# Replacements in an antibody Fv against an archaeal transcription elongation factor

The target was a transcription elongation factor from Archaea, possibly a single domain of it: MGRRRKKIIKLPKKRVPTVFLCPSCGKEAIKVEIDRKSNTATVKCGSCGLTREVKIKSIYGEVDAYCMFIDSYYVSSEAPADESGEREG

The starting Fv, numbered sequentially along each chain (H: heavy, L: light, target residues unprefixed), was: VH: QVQLVESGPEMRKPGESLKISCKTSGYTFTDSIIAWVRQLPGKGLQWMGIISPFSGIKRYHPSVQGHVTMSTDSSLTTAYLQWSSLKASDTGIYYCARMPFFGPEPFGFDSWGQGTLVTVSS VL: DIQLTQSPDSLAVSLGERATINCKSSQSLVDKYGGRNNLAWYQHKSGQPPKLLFFWASNRASGVSDRFSGSGSGTDFTLTIDNLQAEDVALYYCQHNLNGQFNFGQGTKLEIK

Predicted starting complex, target first:
């Protein structure tokens, strides 16, 4: 760019969206969107349409929100009142 | 590299308390779920419960709900299984296992402890 | 509750032959969002902890021989062991982690004939 080759660069903190593995469909299509105003994260699979909202702490990043989502998906999921067949996703 | 090392064998009488441990190493403790799985005499593998070290959220199989307590200590990277009052029918082998969220085998129990024999008899 | 039933309960197979173990679930192991089958296979040898063989029905775990294969979908699944070796003597379990449940099948005992 310049003849001097010396650059003064003030780099902004860059945040690149991270895509995660979906535990339901198995595709790397999970995107996490954090809302700092409400301390929540919306987790969506762009492939299968799975959507969840999870509570987060103010210090959580996207990986932490994803771990909270996986916990919600496997550990805290409410057992259906009736185990006889049909379930709502 | 990934290791789950359980506490040694235990002998107890009915009504006694017991806490067994599962010390983990070689991975980030909070990036997985820990399961407790038992094998009672003459029976197959049965899941007892799942605990997340990340959130502290737990889920018990109905057959042990109210009978056992799971916990973790993240500073020691250790999971625990605890009885306040053992029964003779608790005699069996108790395994811990991890379900990782990342890596080549996500969402399967890819690493297991060696098993803890618990013997409960008069 | 999603139950898993294995068949047979036990089998004896000659060295070098094929062993076939079936697992049937009471409900589909594919949730409404995706096409992956939430089924795993484990090998449990005497004196050792269980070992993961397959996840998502057919995805081979690290260190599992090419002689093993997992197949099936929906409610019907199969574990196949080709060219049976003495070290394959074990109990075999199918398992799922769908709907907050982590149920195992009852197990299948594999012996050398």
């Amino acid at each position: 760019m310049g003849r001097r080759r010396k650059k003064i660069i003030k780099l902004p903190k860059k945040r690149v969206p991270t895509v995660f593995l979906c535990p339901s469909c198995g595709k790397e299509a999970i995107k996490v969107e954090i809302d700092r105003k409400s301390n929540t994260a919306t987790v969506k699979c762009g492939s299968c349409g799975l959507t969840r909202e999870v509570k987060i702490k103010s210090i959580y990043g996207e990986v932490d929100a994803y771990c909270m989502f996986i916990d919600s998906y496997y550990v805290s999921s409410e057992a259906p009142a009736d185990e006889s067949g049909e379930r709502e996703g | 590299q990934v290791q789950l090392v359980e506490s040694g064998p235990e002998m107890r009488k009915p009504g006694e308390s017991l806490k067994i441990s599962c010390k983990t190493s070689g991975y980030t403790f909070t990036d997985s779920i820990i399961a407790w799985v038992r094998q009672l005499p003459g029976k197959g593998l049965q899941w007892m419960g799942i605990i997340s070290p990340f959130s502290g959220i737990k889920r018990y199989h109905p057959s042990v709900q109210g009978h056992v307590t799971m916990s973790t200590d993240s500073s020691l990277t250790t999971a625990y299984l605890q009885w306040s009052s053992l029964k003779a029918s608790d005699t069996g082998i108790y395994y811990c296992a991890r379900m990782p969220f990342f890596g080549p085998e996500p969402f399967g129990f890819d690493s297991w402890g060696q098993g803890t024999l618990v013997t409960v008899s008069s | 509750d999603i139950q898993l039933t294995q068949s047979p309960d036990s089998l004896a197979v000659s060295l070098g032959e094929r062993a076939t173990i079936n697992c049937k679930s009471s409900q589909s192991l594919v949730d409404k969002y995706g096409g992956r089958n939430n089924l795993a296979w484990y090998q449990h040898k005497s004196g050792q902890p269980p070992k993961l063989l397959f996840f998502w029905a057919s995805n081979r775990a690290s260190g599992v021989s090419d002689r093993f294969s997992g197949s099936g979908s929906g409610t019907d699944f199969t574990l196949t062991i080709d060219n049976l070796q003495a070290e394959d003597v074990a109990l075999y379990y199918c398992q799922h982690n769908l709907n907050g449940q982590f149920n195992f099948g009852q197990g299948t005992k594999l012996e050398i004939k």

The structures and outcomes were computed rather than measured, so every effect on binding should be read as a prediction.

## Design 1: L:D31F

L:D31 in CDR-L1, which hydrogen-bonded to target S24 and Y73, was replaced by phenylalanine. This was predicted to impair binding relative to the starting Fv, which remained the parent sequence. The ring rested against S24, the hydrogen bonds disappeared, and the binder shifted on the target. Nonpolar contact was probably a poor substitute for a group that could accept hydrogen bonds.

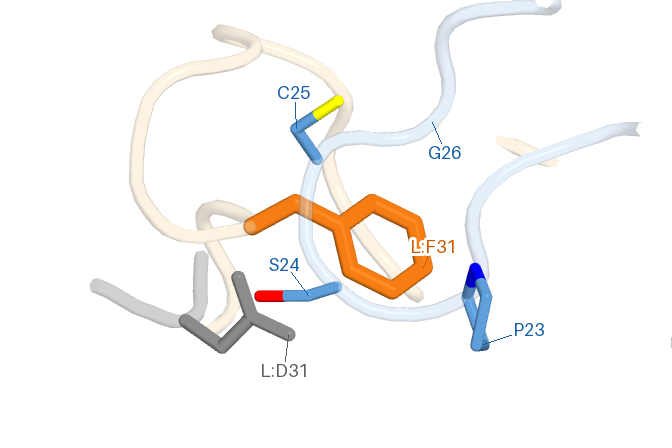
L:D31F near target S24 and C25, with the old binder overlaid on the new pose, the old side chain gray, the new one orange and target residues blue. Here and below, any dashes link polar atoms that lie close in one sampled model; the description keeps to bonds found in a majority of the models.

## Design 2: H:P106F

In CDR-H3, H:P106 lay against target L21. Exchanging it for phenylalanine gave a predicted loss, and the proline stayed. H:F106 still touched L21, but the pose moved and neighboring H:F107 lost its own contact there. New contacts, including H:F101 with D71 and H:F102 with V63, did not compensate. Proline's rigidity may have helped to position the loop.

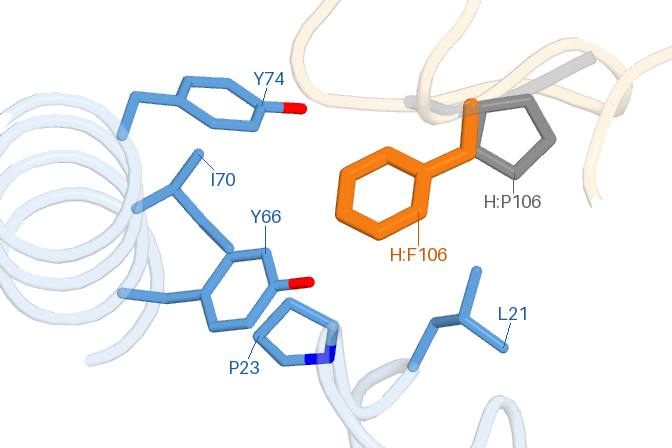
H:P106F with target L21, P23, Y66, I70 and Y74.

## Design 3: H:F102I

Isoleucine took the place of H:F102, a CDR-H3 residue that sat against Y66 and C67 on a target helix. The replacement was predicted to be very harmful and was discarded. No reliable bound arrangement emerged. Both side chains are hydrophobic, so the result suggested a need for the reach or flat face of the ring.

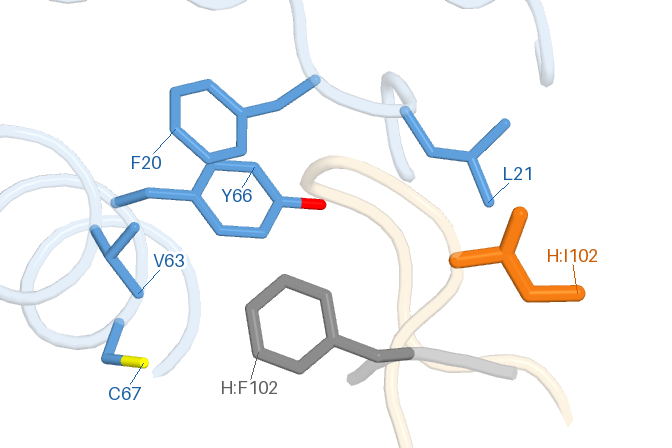
H:F102I overlaid on the parent pose, near target F20, V63, Y66 and C67.

## Design 4: H:S55I

H:S55 in CDR-H2 touched target M68 and hydrogen-bonded to D71 through both its side chain and its backbone. Isoleucine here brought a large predicted loss, so serine was retained. The variant could not be placed with confidence. A likely cause was the exchange of a small hydrogen-bond donor for nonpolar bulk beside the D71 carboxylate.

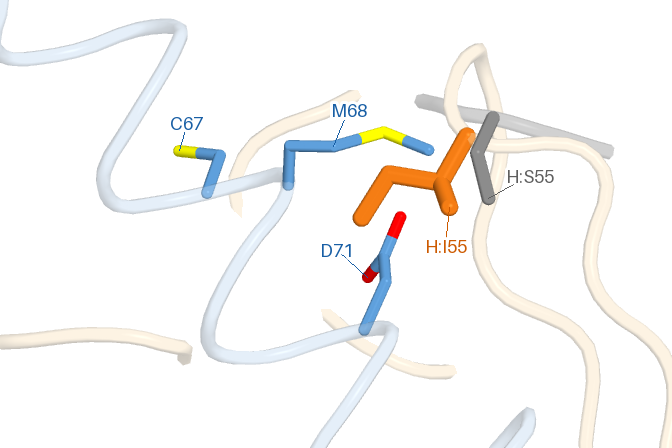
H:S55I superimposed on the parent pose, with target C67, M68 and D71.

## Design 5: L:Y33S

The CDR-L1 tyrosine L:Y33, which lay across target C48, G49 and L50, was shortened to serine. This was predicted to be harmless but offered no advantage, and the parent sequence stood. L:S33 reached only L50, while H:R59 gained a hydrogen bond to the V75 backbone and L:D31 settled against S24. The ring appeared dispensable, although those gains may have offset its removal.

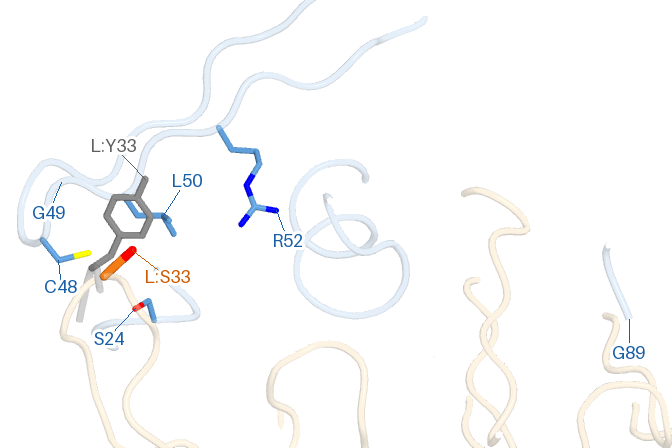
L:Y33S beside target S24, C48, G49 and L50.

## Design 6: H:I33K

H:I33 in CDR-H1 made a hydrophobic contact with target V75. Lysine in its place was predicted to impair binding severely and was not kept. The modeled complex was too uncertain to assign new contacts. Burying a charge beside valine, which cannot make up for the loss of surrounding water, may have been the problem.

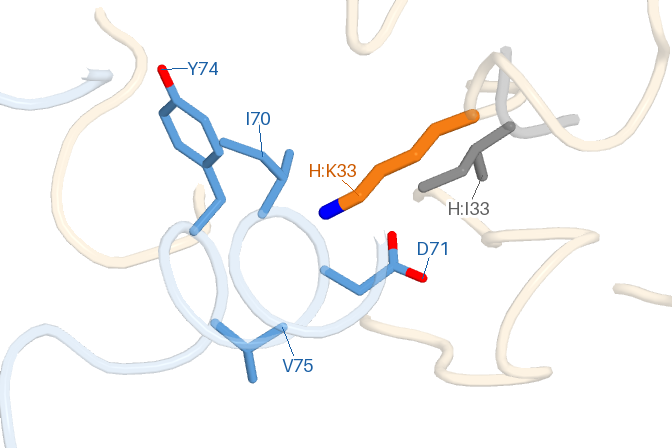
H:I33K with target I70, D71, Y74 and V75.

## Design 7: H:I50Y

Target V75 also touched H:I50 of CDR-H2, which this design changed to tyrosine. The outcome was a large predicted loss, leaving the parent sequence as it was. No dependable pose was found. The longer, rigid phenol side chain plausibly did not fit the space that isoleucine had filled.

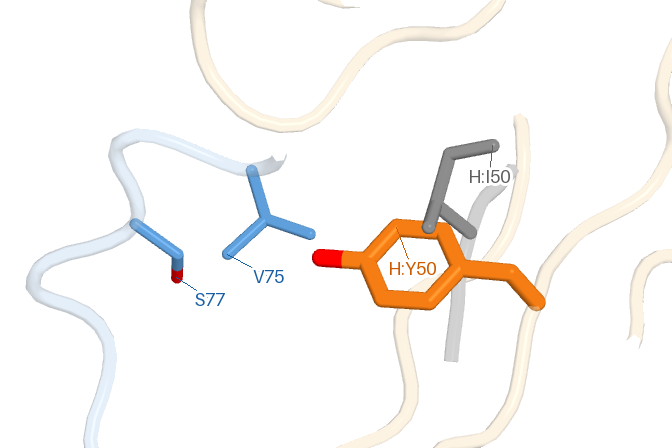
H:I50Y near target V75 and S77.

## Design 8: L:Y33F

Phenylalanine removed only the hydroxyl from L:Y33, the residue contacting target C48, G49 and L50. Predicted binding was essentially unchanged, and the replacement was not adopted. In a shifted pose, L:F33 touched L50 alone, while L:D31 and L:R36 both gained packing against S24. As with serine, the tyrosine's broader contact seemed to be replaceable.

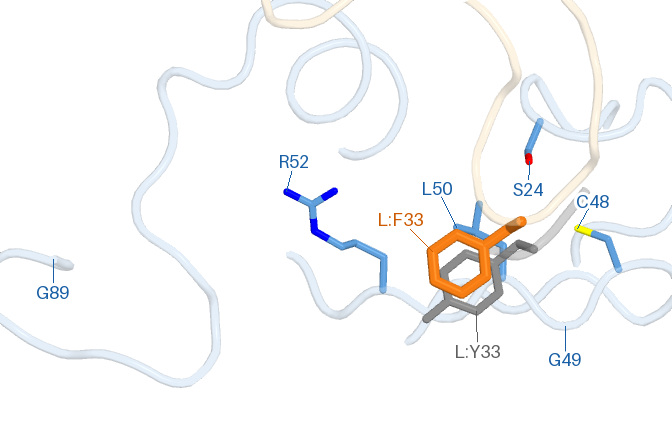
L:Y33F with target S24, C48, G49 and L50.

## Design 9: L:G34S

L:G34 in CDR-L1 only grazed target S24 and C25. Serine at this position was predicted to be highly harmful, and glycine stayed. The variant had no trustworthy pose, and the faint original contacts did not explain the effect. Glycine may have allowed a backbone turn or close approach that a side chain would obstruct.

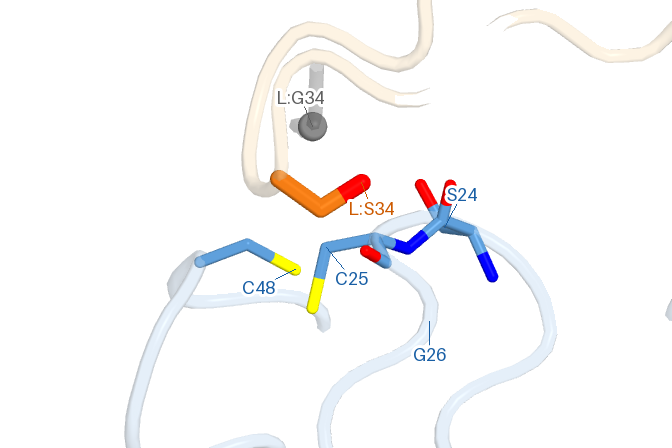
L:G34S overlaid on the parent pose, beside target S24, C25, G26 and C48.

## Design 10: H:F101E

Glutamate replaced H:F101 of CDR-H3, whose ring rested on target C67 and I70. A large predicted loss ruled this design out. Its binding geometry remained unresolved, but the chemistry suggested two penalties: hydrophobic packing was removed, and a negative charge was introduced near target D71.

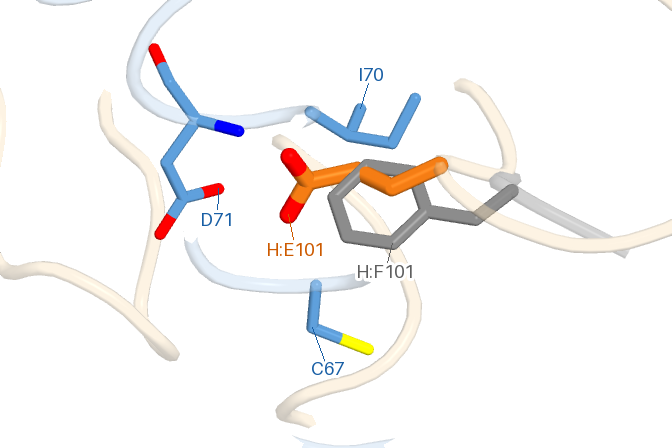
H:F101E superimposed on the parent pose, with target C67, I70 and D71.

## Design 11: H:F107E

H:F107 in CDR-H3 bridged target loop residues L21 and P23 and helix residues I70 and Y74. Changing it to glutamate was predicted to impair binding greatly, so the parent sequence was kept. No convincing complex was obtained. A carboxylate was presumably ill suited to this largely nonpolar surface and could not cover it as the ring had.

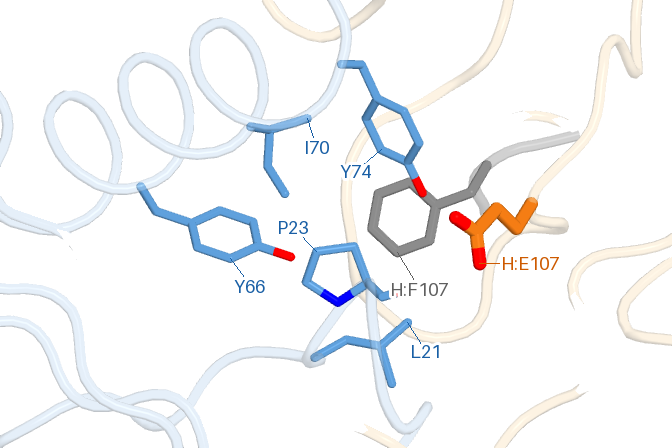
H:F107E overlaid on the parent pose, among target L21, P23, I70 and Y74.

## Design 12: L:Y33V

Valine was substituted for L:Y33, which still lay across target C48, G49 and L50. The replacement was predicted to be helpful, and this design became the parent sequence. L:V33 contacted C48 and L50, while L:D31 gained packing against S24, and L:R36 against S24 and G26.

Since serine and phenylalanine had both been neutral, neither small size nor hydrophobicity alone accounted for the gain. A compact, branched side chain may have preserved the C48 contact that those two lost while letting the loop sit closer than tyrosine allowed.

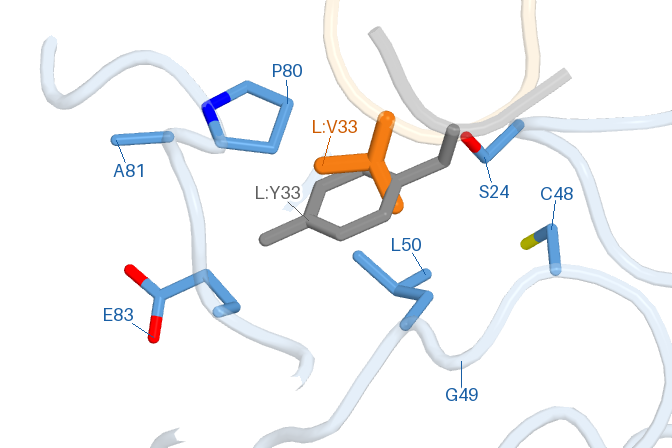
L:Y33V near target S24, C48, G49 and L50.

## Design 13: L:D31E

In the new parent sequence, L:D31 touched target S24 and hydrogen-bonded to both S24 and Y73. Lengthening it to glutamate was predicted to be harmless, with no gain to carry forward. L:E31 packed against both residues but kept only the Y73 hydrogen bond, and H:S52 gained packing against D71. Set beside L:D31F, this suggested that a polar partner for Y73 mattered more than exact length.

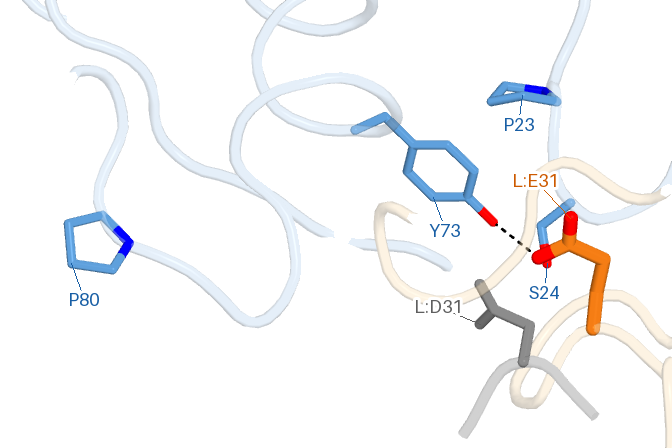
L:D31E with target P23, S24 and Y73.

## Design 14: L:N38R

L:N38 in CDR-L1 had no consistent contact with the target. Arginine there was predicted to improve binding, and L:Y33V/L:N38R became the parent sequence. L:R38 lay against Y73 and hydrogen-bonded to both its side chain and its backbone. Elsewhere, L:G35 formed a backbone-to-backbone hydrogen bond with S24 and H:F102 reached V63, although L:R36 lost contact with G26. Arginine's length probably carried hydrogen-bond donors across a gap that asparagine could not span.

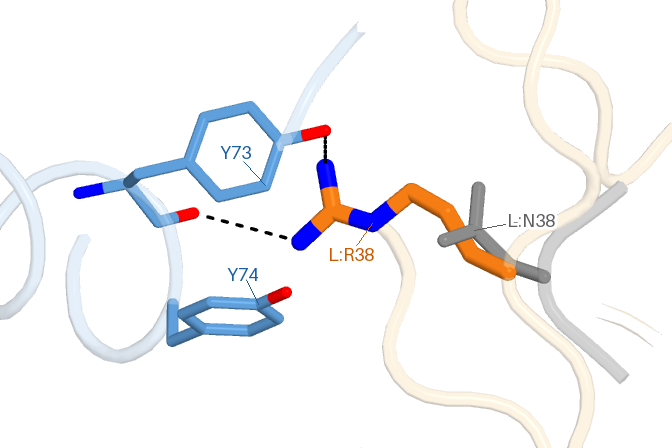
L:N38R beside target Y73 and Y74.

## Design 15: H:F102I

Isoleucine again replaced H:F102, which in the current parent sequence contacted target F20, V63, Y66 and C67. The predicted loss was large, and phenylalanine was retained. H:I102 made no lasting contact and the binder shifted. H:M99 separated from Y74 and H:F101 from C67, while H:R59 moved its hydrogen bond from the V75 backbone to that of S76. H:I57 picked up D71 and S72. The matching outcomes in two backgrounds suggested that this ring anchored CDR-H3.

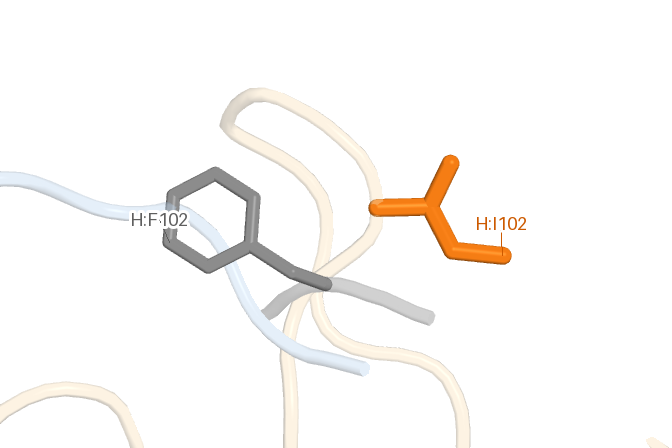
H:F102I with the old binder overlaid on the new pose and no target residue near enough to be drawn.

## Design 16: H:S52D

H:S52 in CDR-H2, a hydrogen-bond partner of target D71, was changed to aspartate. This was predicted to be very harmful and was dropped. The binder's position could not be established reliably. Most likely, replacing the hydroxyl donor with a carboxylate turned a favorable pairing into repulsion between like charges.

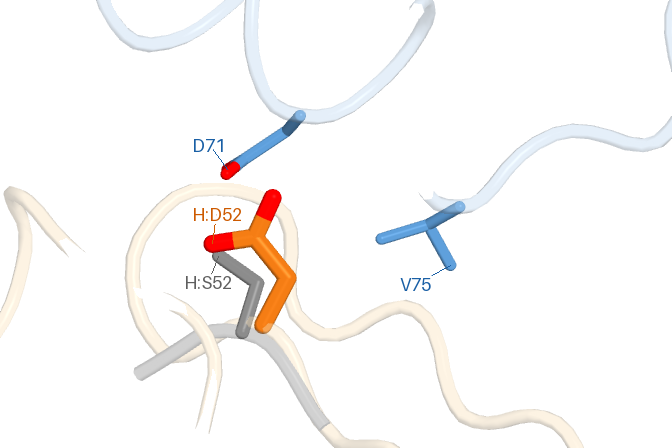
H:S52D superimposed on the parent pose, near target D71 and V75.

## Design 17: L:F102W

On the light chain, L:F102 of CDR-L3 leaned against target Y74. Enlarging it to tryptophan was predicted to be neutral, so the parent sequence did not change. L:W102 maintained the Y74 contact, while H:R59 lost its hydrogen bond to the V75 backbone. The site apparently had room for a larger aromatic group without any net benefit from it.

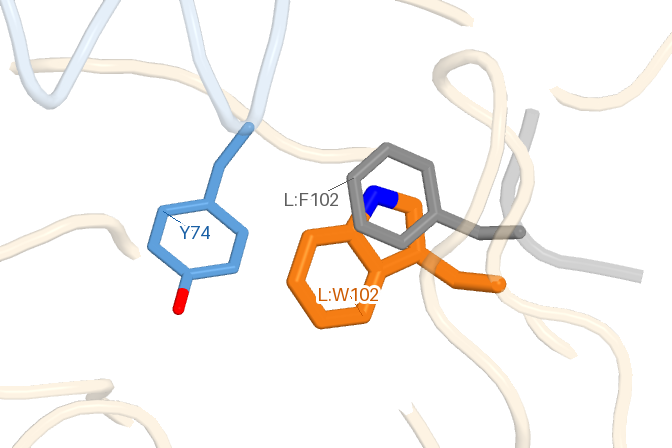
L:F102W with target Y74.

## Design 18: L:G34Y

Tyrosine replaced L:G34, whose backbone now hydrogen-bonded to target S24. The design was predicted to impair binding severely and was set aside. L:Y34 kept that bond and touched P23, S24, L50, F69 and Y73, and further contacts appeared, including H:I33 with Y74. However, L:D31 lost its hydrogen bond and packing with S24, and H:F107 lost I70. Because even serine had been harmful here, a need for glycine's flexibility or minimal size seemed the likeliest explanation.

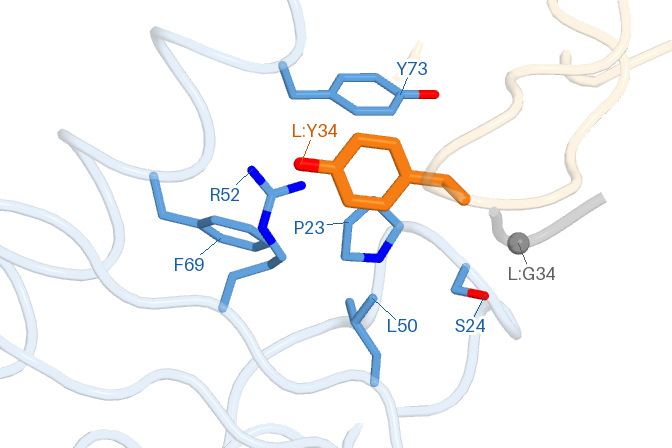
L:G34Y with the old binder overlaid on the new pose, among target P23, S24, L50, F69 and Y73.

## Final design

The best design overall was L:Y33V/L:N38R, with a large predicted gain over the starting Fv and a confidently modeled interface.

Its sequence was: VH: QVQLVESGPEMRKPGESLKISCKTSGYTFTDSIIAWVRQLPGKGLQWMGIISPFSGIKRYHPSVQGHVTMSTDSSLTTAYLQWSSLKASDTGIYYCARMPFFGPEPFGFDSWGQGTLVTVSS VL: DIQLTQSPDSLAVSLGERATINCKSSQSLVDKVGGRNRLAWYQHKSGQPPKLLFFWASNRASGVSDRFSGSGSGTDFTLTIDNLQAEDVALYYCQHNLNGQFNFGQGTKLEIK

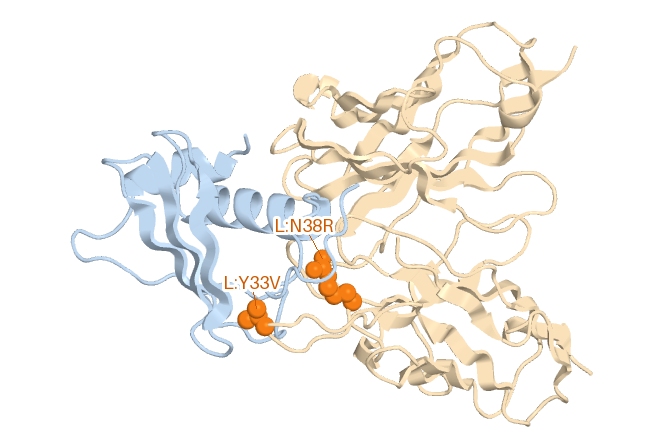
The whole final complex, with the target pale blue, the binder pale orange and the L:Y33V/L:N38R side chains as orange spheres.

## What the predictions favored against this target

The predictions favored aromatic CDR-H3 residues over the nonpolar surface formed by target V63, Y66, C67, I70 and Y74 and the nearby F20, L21 and P23. H:F101, H:F102 and H:F107 carried this part of the interface, with H:P106 preferred to another ring. Target Y74 accepted either phenylalanine or tryptophan at L:102.

Around target D71, the models favored the small hydroxyl donors H:S52 and H:S55. Near V75, they preferred isoleucine at H:33 and H:50 to the charged or bulkier alternatives tried. H:F54, H:M99 and L:W56 were among the other contacting residues, but they were never varied, so their preferences remained unknown.

Both predicted gains lay in CDR-L1: a compact hydrophobic residue at L:33 against C48 and L50, and a long hydrogen-bond donor at L:38 reaching Y73. That loop also fared best with aspartate or glutamate at L:31 and glycine at L:34.

The predictions argued against placing charges on the nonpolar patches, putting acidic or bulky nonpolar residues in place of the serines beside D71, and trading the H:F102 ring for isoleucine. They also disfavored a side chain at L:34, even one that added contacts.